Interviewer: The target is a thioredoxin-like fold domain-containing protein from the Asgard group: MTDENGEETEAEDDSEKVEIILFKSDTCAFCPRAEEVLRQTIEDFDPGMFKITTYNVSEDPEKAEEFGVFALPTIIIGGMSVTGIPDPEMLLKMILGSKIGMRR

The starting antibody Fv, numbered sequentially along each chain, is: VH: EVQLVESGGGLVQPGGSLRLSCAASGFTFNLFWMNWVRQAPGKGLEWVGEIKNKASGYTTHYAESVKGRFTISRDDSKNSLYLQMNSLKTEDTAVYYCARAIVVLDGFDEHIAGFDPWGQGTTVTVSS VL: DIVMTQTPLSLSVTPGQPASISCKSSQSLVASDGDTFLNWVLQKPGQSPQRLIYEASNRFSGVPDRFSGSGSGTDFTLKISRVEAEDVGVYYCMQGLTPVTFGQGTKLEIK

Folding the sequences together gives this model.
Amino acid sequence: MTDENGEETEAEDDSEKVEIILFKSDTCAFCPRAEEVLRQTIEDFDPGMFKITTYNVSEDPEKAEEFGVFALPTIIIGGMSVTGIPDPEMLLKMILGSKIGMRR
Amino acid sequence: EVQLVESGGGLVQPGGSLRLSCAASGFTFNLFWMNWVRQAPGKGLEWVGEIKNKASGYTTHYAESVKGRFTISRDDSKNSLYLQMNSLKTEDTAVYYCARAIVVLDGFDEHIAGFDPWGQGTTVTVSS
Amino acid sequence: DIVMTQTPLSLSVTPGQPASISCKSSQSLVASDGDTFLNWVLQKPGQSPQRLIYEASNRFSGVPDRFSGSGSGTDFTLKISRVEAEDVGVYYCMQGLTPVTFGQGTKLEIK
Repeated sequence: MTDENGEETEAEDDSEKVEIILFKSDTCAFCPRAEEVLRQTIEDFDPGMFKITTYNVSEDPEKAEEFGVFALPTIIIGGMSVTGIPDPEMLLKMILGSKIGMRR
Repeated sequence: EVQLVESGGGLVQPGGSLRLSCAASGFTFNLFWMNWVRQAPGKGLEWVGEIKNKASGYTTHYAESVKGRFTISRDDSKNSLYLQMNSLKTEDTAVYYCARAIVVLDGFDEHIAGFDPWGQGTTVTVSS
Repeated sequence: DIVMTQTPLSLSVTPGQPASISCKSSQSLVASDGDTFLNWVLQKPGQSPQRLIYEASNRFSGVPDRFSGSGSGTDFTLKISRVEAEDVGVYYCMQGLTPVTFGQGTKLEIK
């Protein structure tokens, strides 16, 4: 028997992580730079703080529709989109804003 | 494949109540802000209100014309958006659309860059 | 609330000819970083509204390139370089700040 009191252990899950979603394509000239800016922006944070997913719309075009992506590159944090090569300061503000909203 | 389907419309008397539902499929519902927009017969589009996502604290905002009478809620586990309408008036007669907001952040200025998709709408008629 | 004023309210266009729709806001829709909160929406007869233009001038995916948006500040324009039968419907400008507001709509008909 587990803890025989019938109480479930509260699991820490991805709900406490900042989700970052990146959209790119095989032909997107600006996408490598956007990836680099993202990596540089988050490098000083605890790596366990993030859940990072990358979609290549050349390989998986339906994902663009699922997330409402209309331009490339696109980075989605907290359900908000930034298109083109992102400003590092804006990405940082989005990350910190998303974390504060999750922790109220 | 991304879809929104409204339901719950019908005929109701002034002063009555009605609850609309919007079922979402084909996308990760909990990431998005959701909105209600209505259109009276022969008239233009009128924003009713919004509910933000979990990351933004599920905050709601309403058009002045419905504030205090309408309540927007969502259930992310059921991929569903709701509109509770109380104290209905004849001017609330409209087709009601749910819509997924595409939100862009620019210098902490959150704005909606568009709605996509829209549902097919459900008709509410408030008449004696 | 930001008031959005469209002109004309109705427009009848011969196929193949251009069309132009004006939208004026009661206050500036331009952020300090230059982004513009102005969008265009199309509602074809008997259909739900659909997206057309975001941030004043950018077409959504699938929107034909005969559609173009322009403007800044409080004055915005949607142009169709050559109107086709499928372009019939009501065009709305929309500003994306809370509370979201729409123009009254411009009905485009073929004549």

All structures and binding changes here are computed predictions, not observations.

The first mutant pairs heavy-chain R100Y with light-chain Y54N. Arg100 hydrogen-bonds to the backbone of target Glu65 and Glu66, and Tyr54 rests against target Phe70. Where does it land relative to the starting reference?

Designer: Far below it in predicted binding, with no reliable pose. Tyrosine probably cannot reproduce arginine's hydrogen bonds, and asparagine offers Phe70 less surface, but either mutation could be responsible.

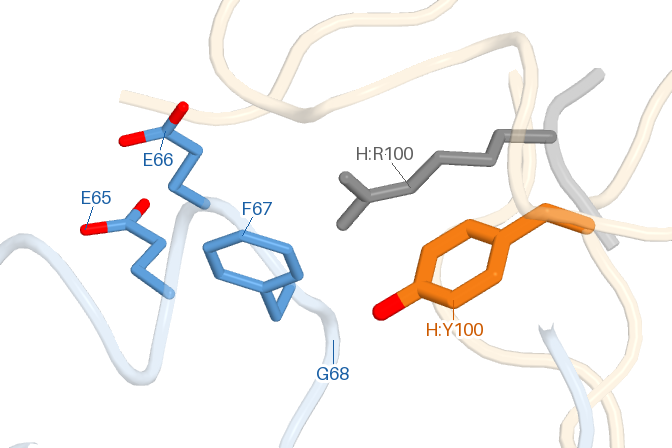
Heavy-chain R100Y, with the old side chain gray, the new one orange, and target Glu65, Glu66, Phe67 and Gly68 blue. Here and below, any dashes link polar atoms that lie close in one sampled model; the discussion ignores those that don't recur across predictions.

Interviewer: Heavy-chain Phe32 packs against target Phe67, while Asp106 grazes target Met90. Do F32M and D106S together impair binding?

Designer: Yes, predicted binding is severely impaired. The model settles on no clear complex, so lost aromatic packing is only a possible cause.

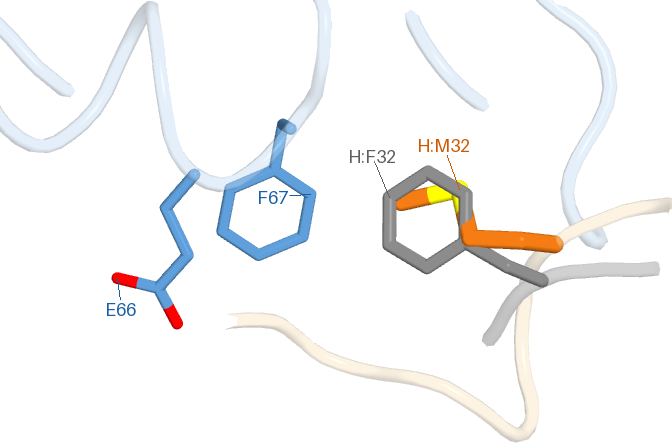
Heavy-chain F32M beside target Glu66 and Phe67.

Interviewer: Heavy-chain Val103 touches target Met80 and shares a backbone hydrogen bond with target Ser81; Leu105 meets target Met94. Would V103L with L105V bind better or worse?

Designer: Much worse than the reference, the model predicts. Without a trustworthy pose, I can only infer that shape matters, since both mutations stay hydrophobic.

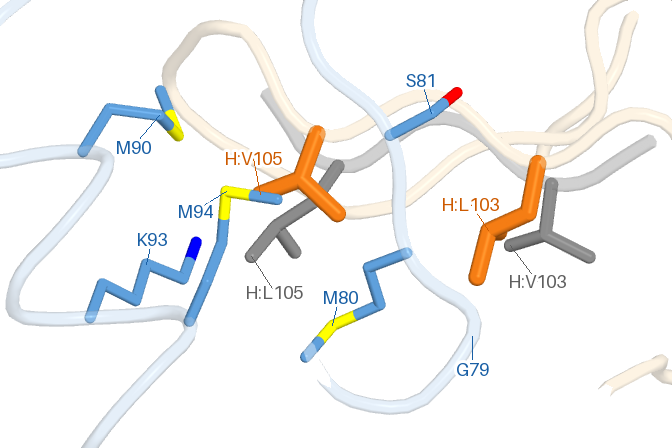
Heavy-chain V103L and L105V near target Met80, Ser81, Met90 and Met94.

Interviewer: Where does heavy-chain V103H land, changing only that valine against target Met80?

Designer: Far below the reference, with no dependable predicted structure. A larger, more polar ring may fit poorly where the backbones meet.

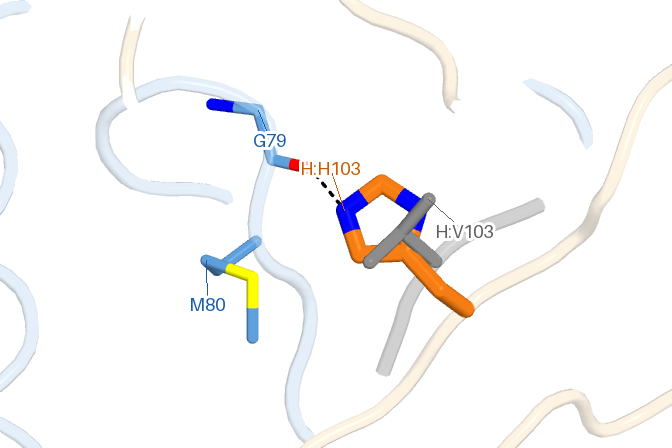
Heavy-chain V103H beside target Gly79 and Met80.

Interviewer: Does heavy-chain D106S alone, replacing the aspartate that brushes target Met90, impair binding?

Designer: No, it improves predicted binding and becomes the reference. Ser106 has no stable target contact, but heavy-chain Phe108 gains a backbone hydrogen bond to target Lys93. A small, uncharged residue may let the loop settle better. This also implicates F32M in the earlier pair.

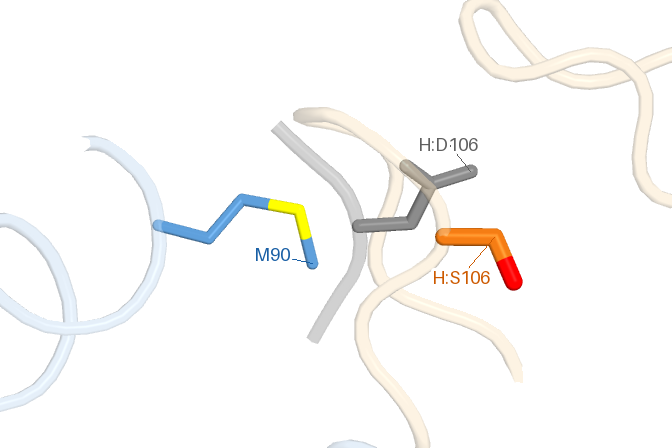
Heavy-chain D106S near target Met90.

Interviewer: Would heavy-chain V103L alone, at the contact with target Met80 and Ser81, bind better or worse than this reference?

Designer: Far worse, by prediction. Leucine keeps both contacts, but heavy-chain Ala55 loses its packing against target Gly78. The extra length may displace the neighboring interface, which would fit the histidine result too.

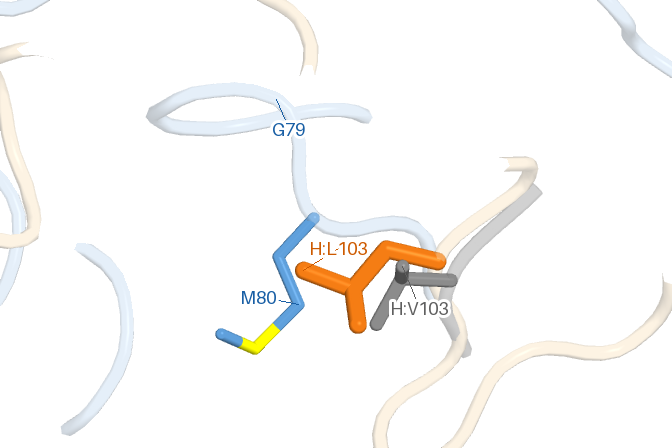
Heavy-chain V103L beside target Gly79 and Met80.

Interviewer: Heavy-chain Gly26 skims target Glu66, and Ser106 holds no contact. Where does G26P with S106L land?

Designer: Far below the reference in the prediction, without a convincing pose. Proline may strain one loop, or leucine may disturb the other.

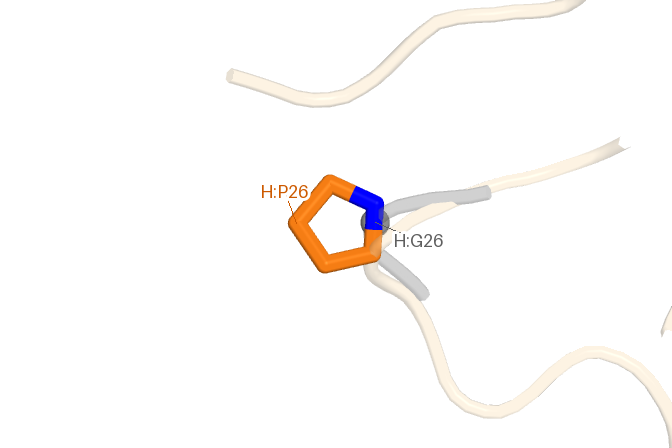
The site of heavy-chain G26P.

Interviewer: Heavy-chain Leu31 lies against target Phe67, while Tyr58 has no consistent partner. Do L31H and Y58N impair binding?

Designer: Yes, modelled binding drops sharply. His31 trades that packing for a hydrogen bond to target Glu19, Asn58 stays unengaged, and heavy-chain Phe108 loses its bond to target Lys93. The new polar contact may not repay those losses, though Y58N could also contribute.

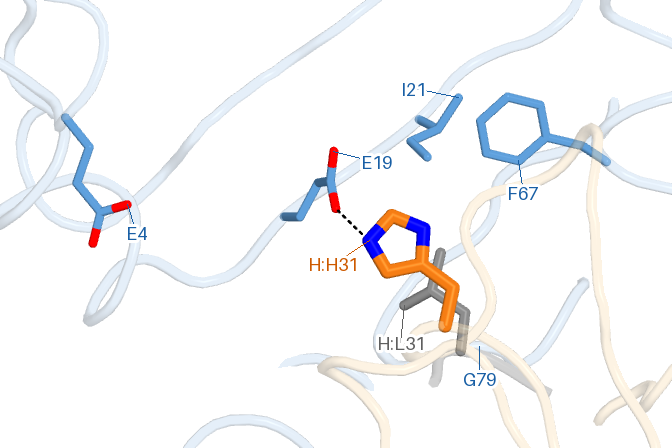
Heavy-chain L31H near target Glu19, Ile21 and Phe67.

Interviewer: Heavy-chain Y58G replaces the same tyrosine, and E110P replaces a glutamate lying along target Met80. Is the pair better or worse?

Designer: Much worse in predicted binding, and no clear pose emerges. Proline might distort the long CDR-H3 loop, or glycine might loosen CDR-H2.

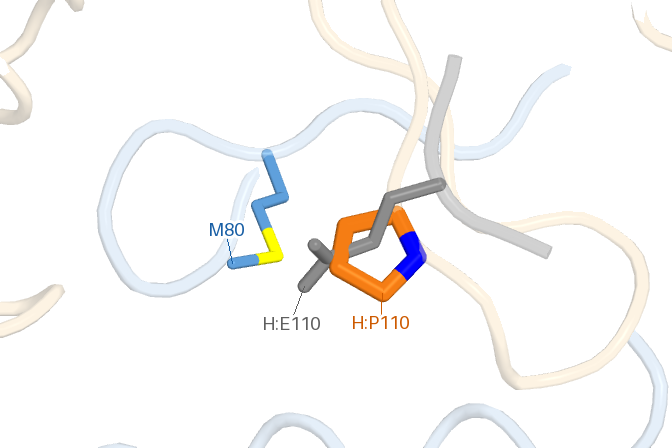
Heavy-chain E110P beside target Met80.

Interviewer: Heavy-chain R100G removes the side chain bonded to the backbone of target Glu65 and Glu66. Where does it land?

Designer: Far below the reference, with no reliable computed complex. Like tyrosine, glycine lacks arginine's array of hydrogen-bond donors, suggesting that those bonds anchor the antibody.

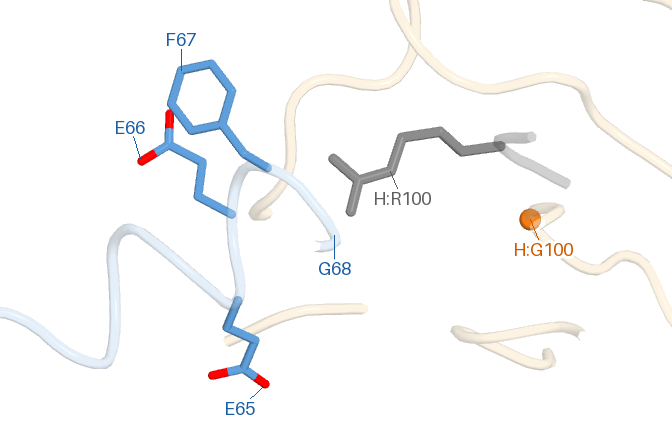
Heavy-chain R100G near target Glu65, Glu66, Phe67 and Gly68.

Interviewer: Heavy-chain Gly107 only just reaches target Met90. Does G107F impair binding?

Designer: Yes, the predicted loss is large. The pose is uncertain, but the loop may need glycine's flexibility or lack room for a ring.

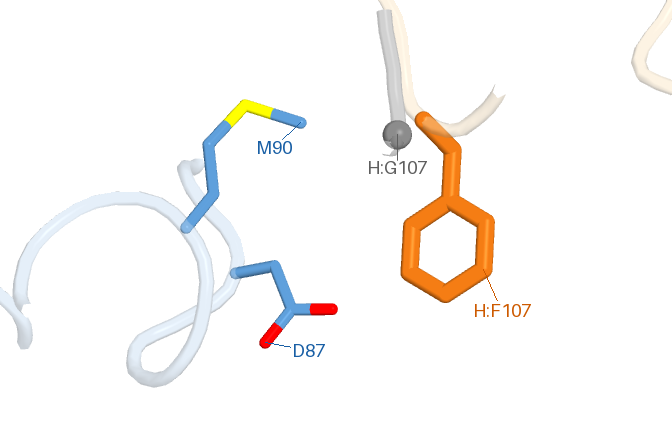
Heavy-chain G107F near target Asp87 and Met90.

Interviewer: Heavy-chain Thr28 grazes target Glu66 and Phe67. In this reference, heavy-chain Leu105 touches target Met90 and Met94 and pairs backbones with Ser81. Would T28P with L105V bind better or worse?

Designer: Better, the model predicts, and both join the reference. Pro28 packs against Glu66 and Phe67, while Val105 keeps leucine's contacts and adds target Met80. Proline may steady its loop, and valine's branched shape may suit strand pairing, but neither mutation is isolated.

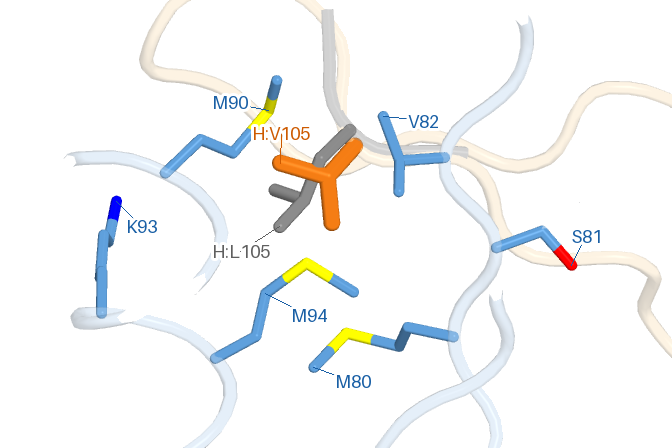
Heavy-chain L105V among target Met80, Ser81, Met90 and Met94.

Interviewer: Heavy-chain G26N changes the glycine skimming target Glu66, and light-chain Y54R changes the tyrosine against target Phe70. Where does this mutant land?

Designer: Below the reference in predicted binding. Both contacts persist, and heavy-chain Leu31 and Phe108 gain packing with target Glu19 and Lys93, respectively. However, heavy-chain Arg100 loses its bond to target Glu65, and Ile102 leaves target Gly68 and Phe70. Disturbing that patch probably outweighs the gains.

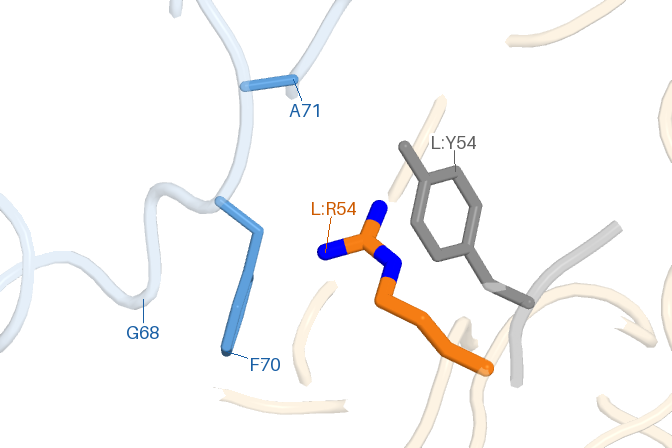
Light-chain Y54R near target Gly68, Phe70 and Ala71.

Interviewer: Heavy-chain Gly26 still skims target Glu66, and Leu31 now only brushes target Phe67 and nearby residues. Do G26R and L31I impair binding?

Designer: No, predicted binding is about the same, so the reference stays. Arg26 hardly engages Glu66, and Ile31 packs against Phe67 without evident net benefit.

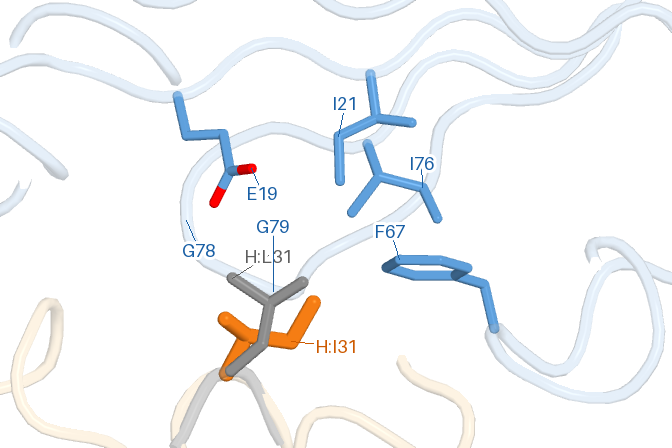
Heavy-chain L31I near target Glu19, Ile21 and Phe67.

Interviewer: Heavy-chain G114I and light-chain T36S both replace residues with no lasting target contact. Would that mutant bind better or worse?

Designer: Better, by prediction, so both are kept. Neither new residue holds onto the target, so contacts do not explain the gain.

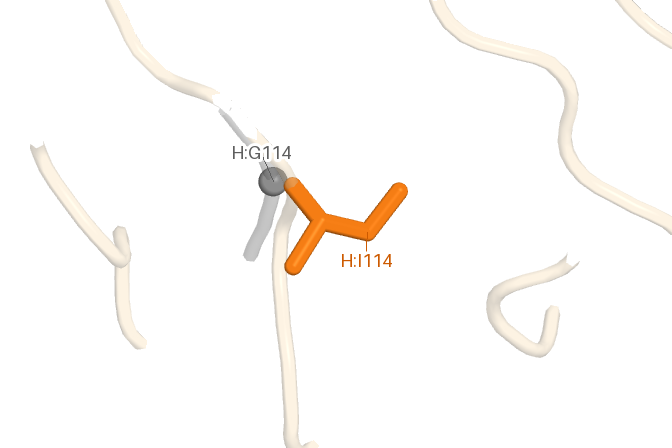
The site of heavy-chain G114I.

Interviewer: Which design is best overall?

Designer: The one with heavy-chain T28P, L105V, D106S and G114I plus light-chain T36S. It has a confidently modelled interface and is predicted to bind far better than the start: VH: EVQLVESGGGLVQPGGSLRLSCAASGFPFNLFWMNWVRQAPGKGLEWVGEIKNKASGYTTHYAESVKGRFTISRDDSKNSLYLQMNSLKTEDTAVYYCARAIVVVSGFDEHIAIFDPWGQGTTVTVSS VL: DIVMTQTPLSLSVTPGQPASISCKSSQSLVASDGDSFLNWVLQKPGQSPQRLIYEASNRFSGVPDRFSGSGSGTDFTLKISRVEAEDVGVYYCMQGLTPVTFGQGTKLEIK

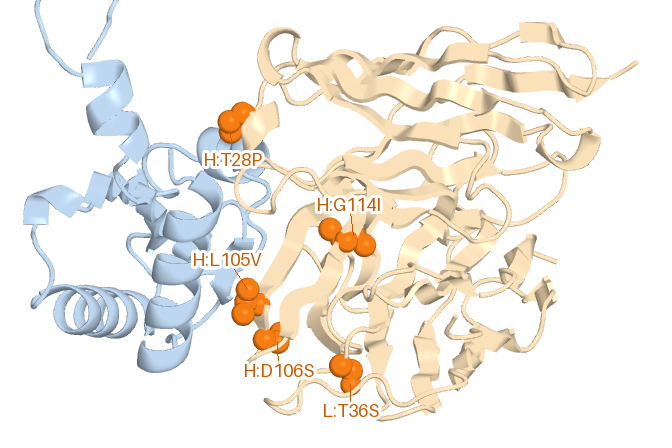
The final complex, with the target pale blue, the antibody pale orange and the mutated side chains as orange spheres.

Interviewer: What does this target want from a binder?

Designer: The predictions favor hydrophobic packing anchored by hydrogen bonds to the target's backbone. On the heavy chain, that means compact valines at 103 and 105, pairing with target Ser81 and between them covering Met80, Met90 and Met94. Heavy-chain Arg100 holds the backbone of target Glu65 and Glu66.

Target Phe67 favors nonpolar heavy-chain partners: Pro28, leucine or isoleucine at 31, and aromatic Phe32. Target Phe70 is enclosed by heavy-chain Ile102, Val104 and Ala113 and light-chain Tyr54 and Phe60.

The predictions also favor small residues at heavy-chain 106 and 107, namely serine and glycine. They argue most directly against enlarging heavy-chain Val103 or Gly107, or removing Arg100. Proline at heavy-chain 26 or 110, histidine at 31 and polar replacements for light-chain Tyr54 also look unfavorable, though that evidence comes only from paired mutations.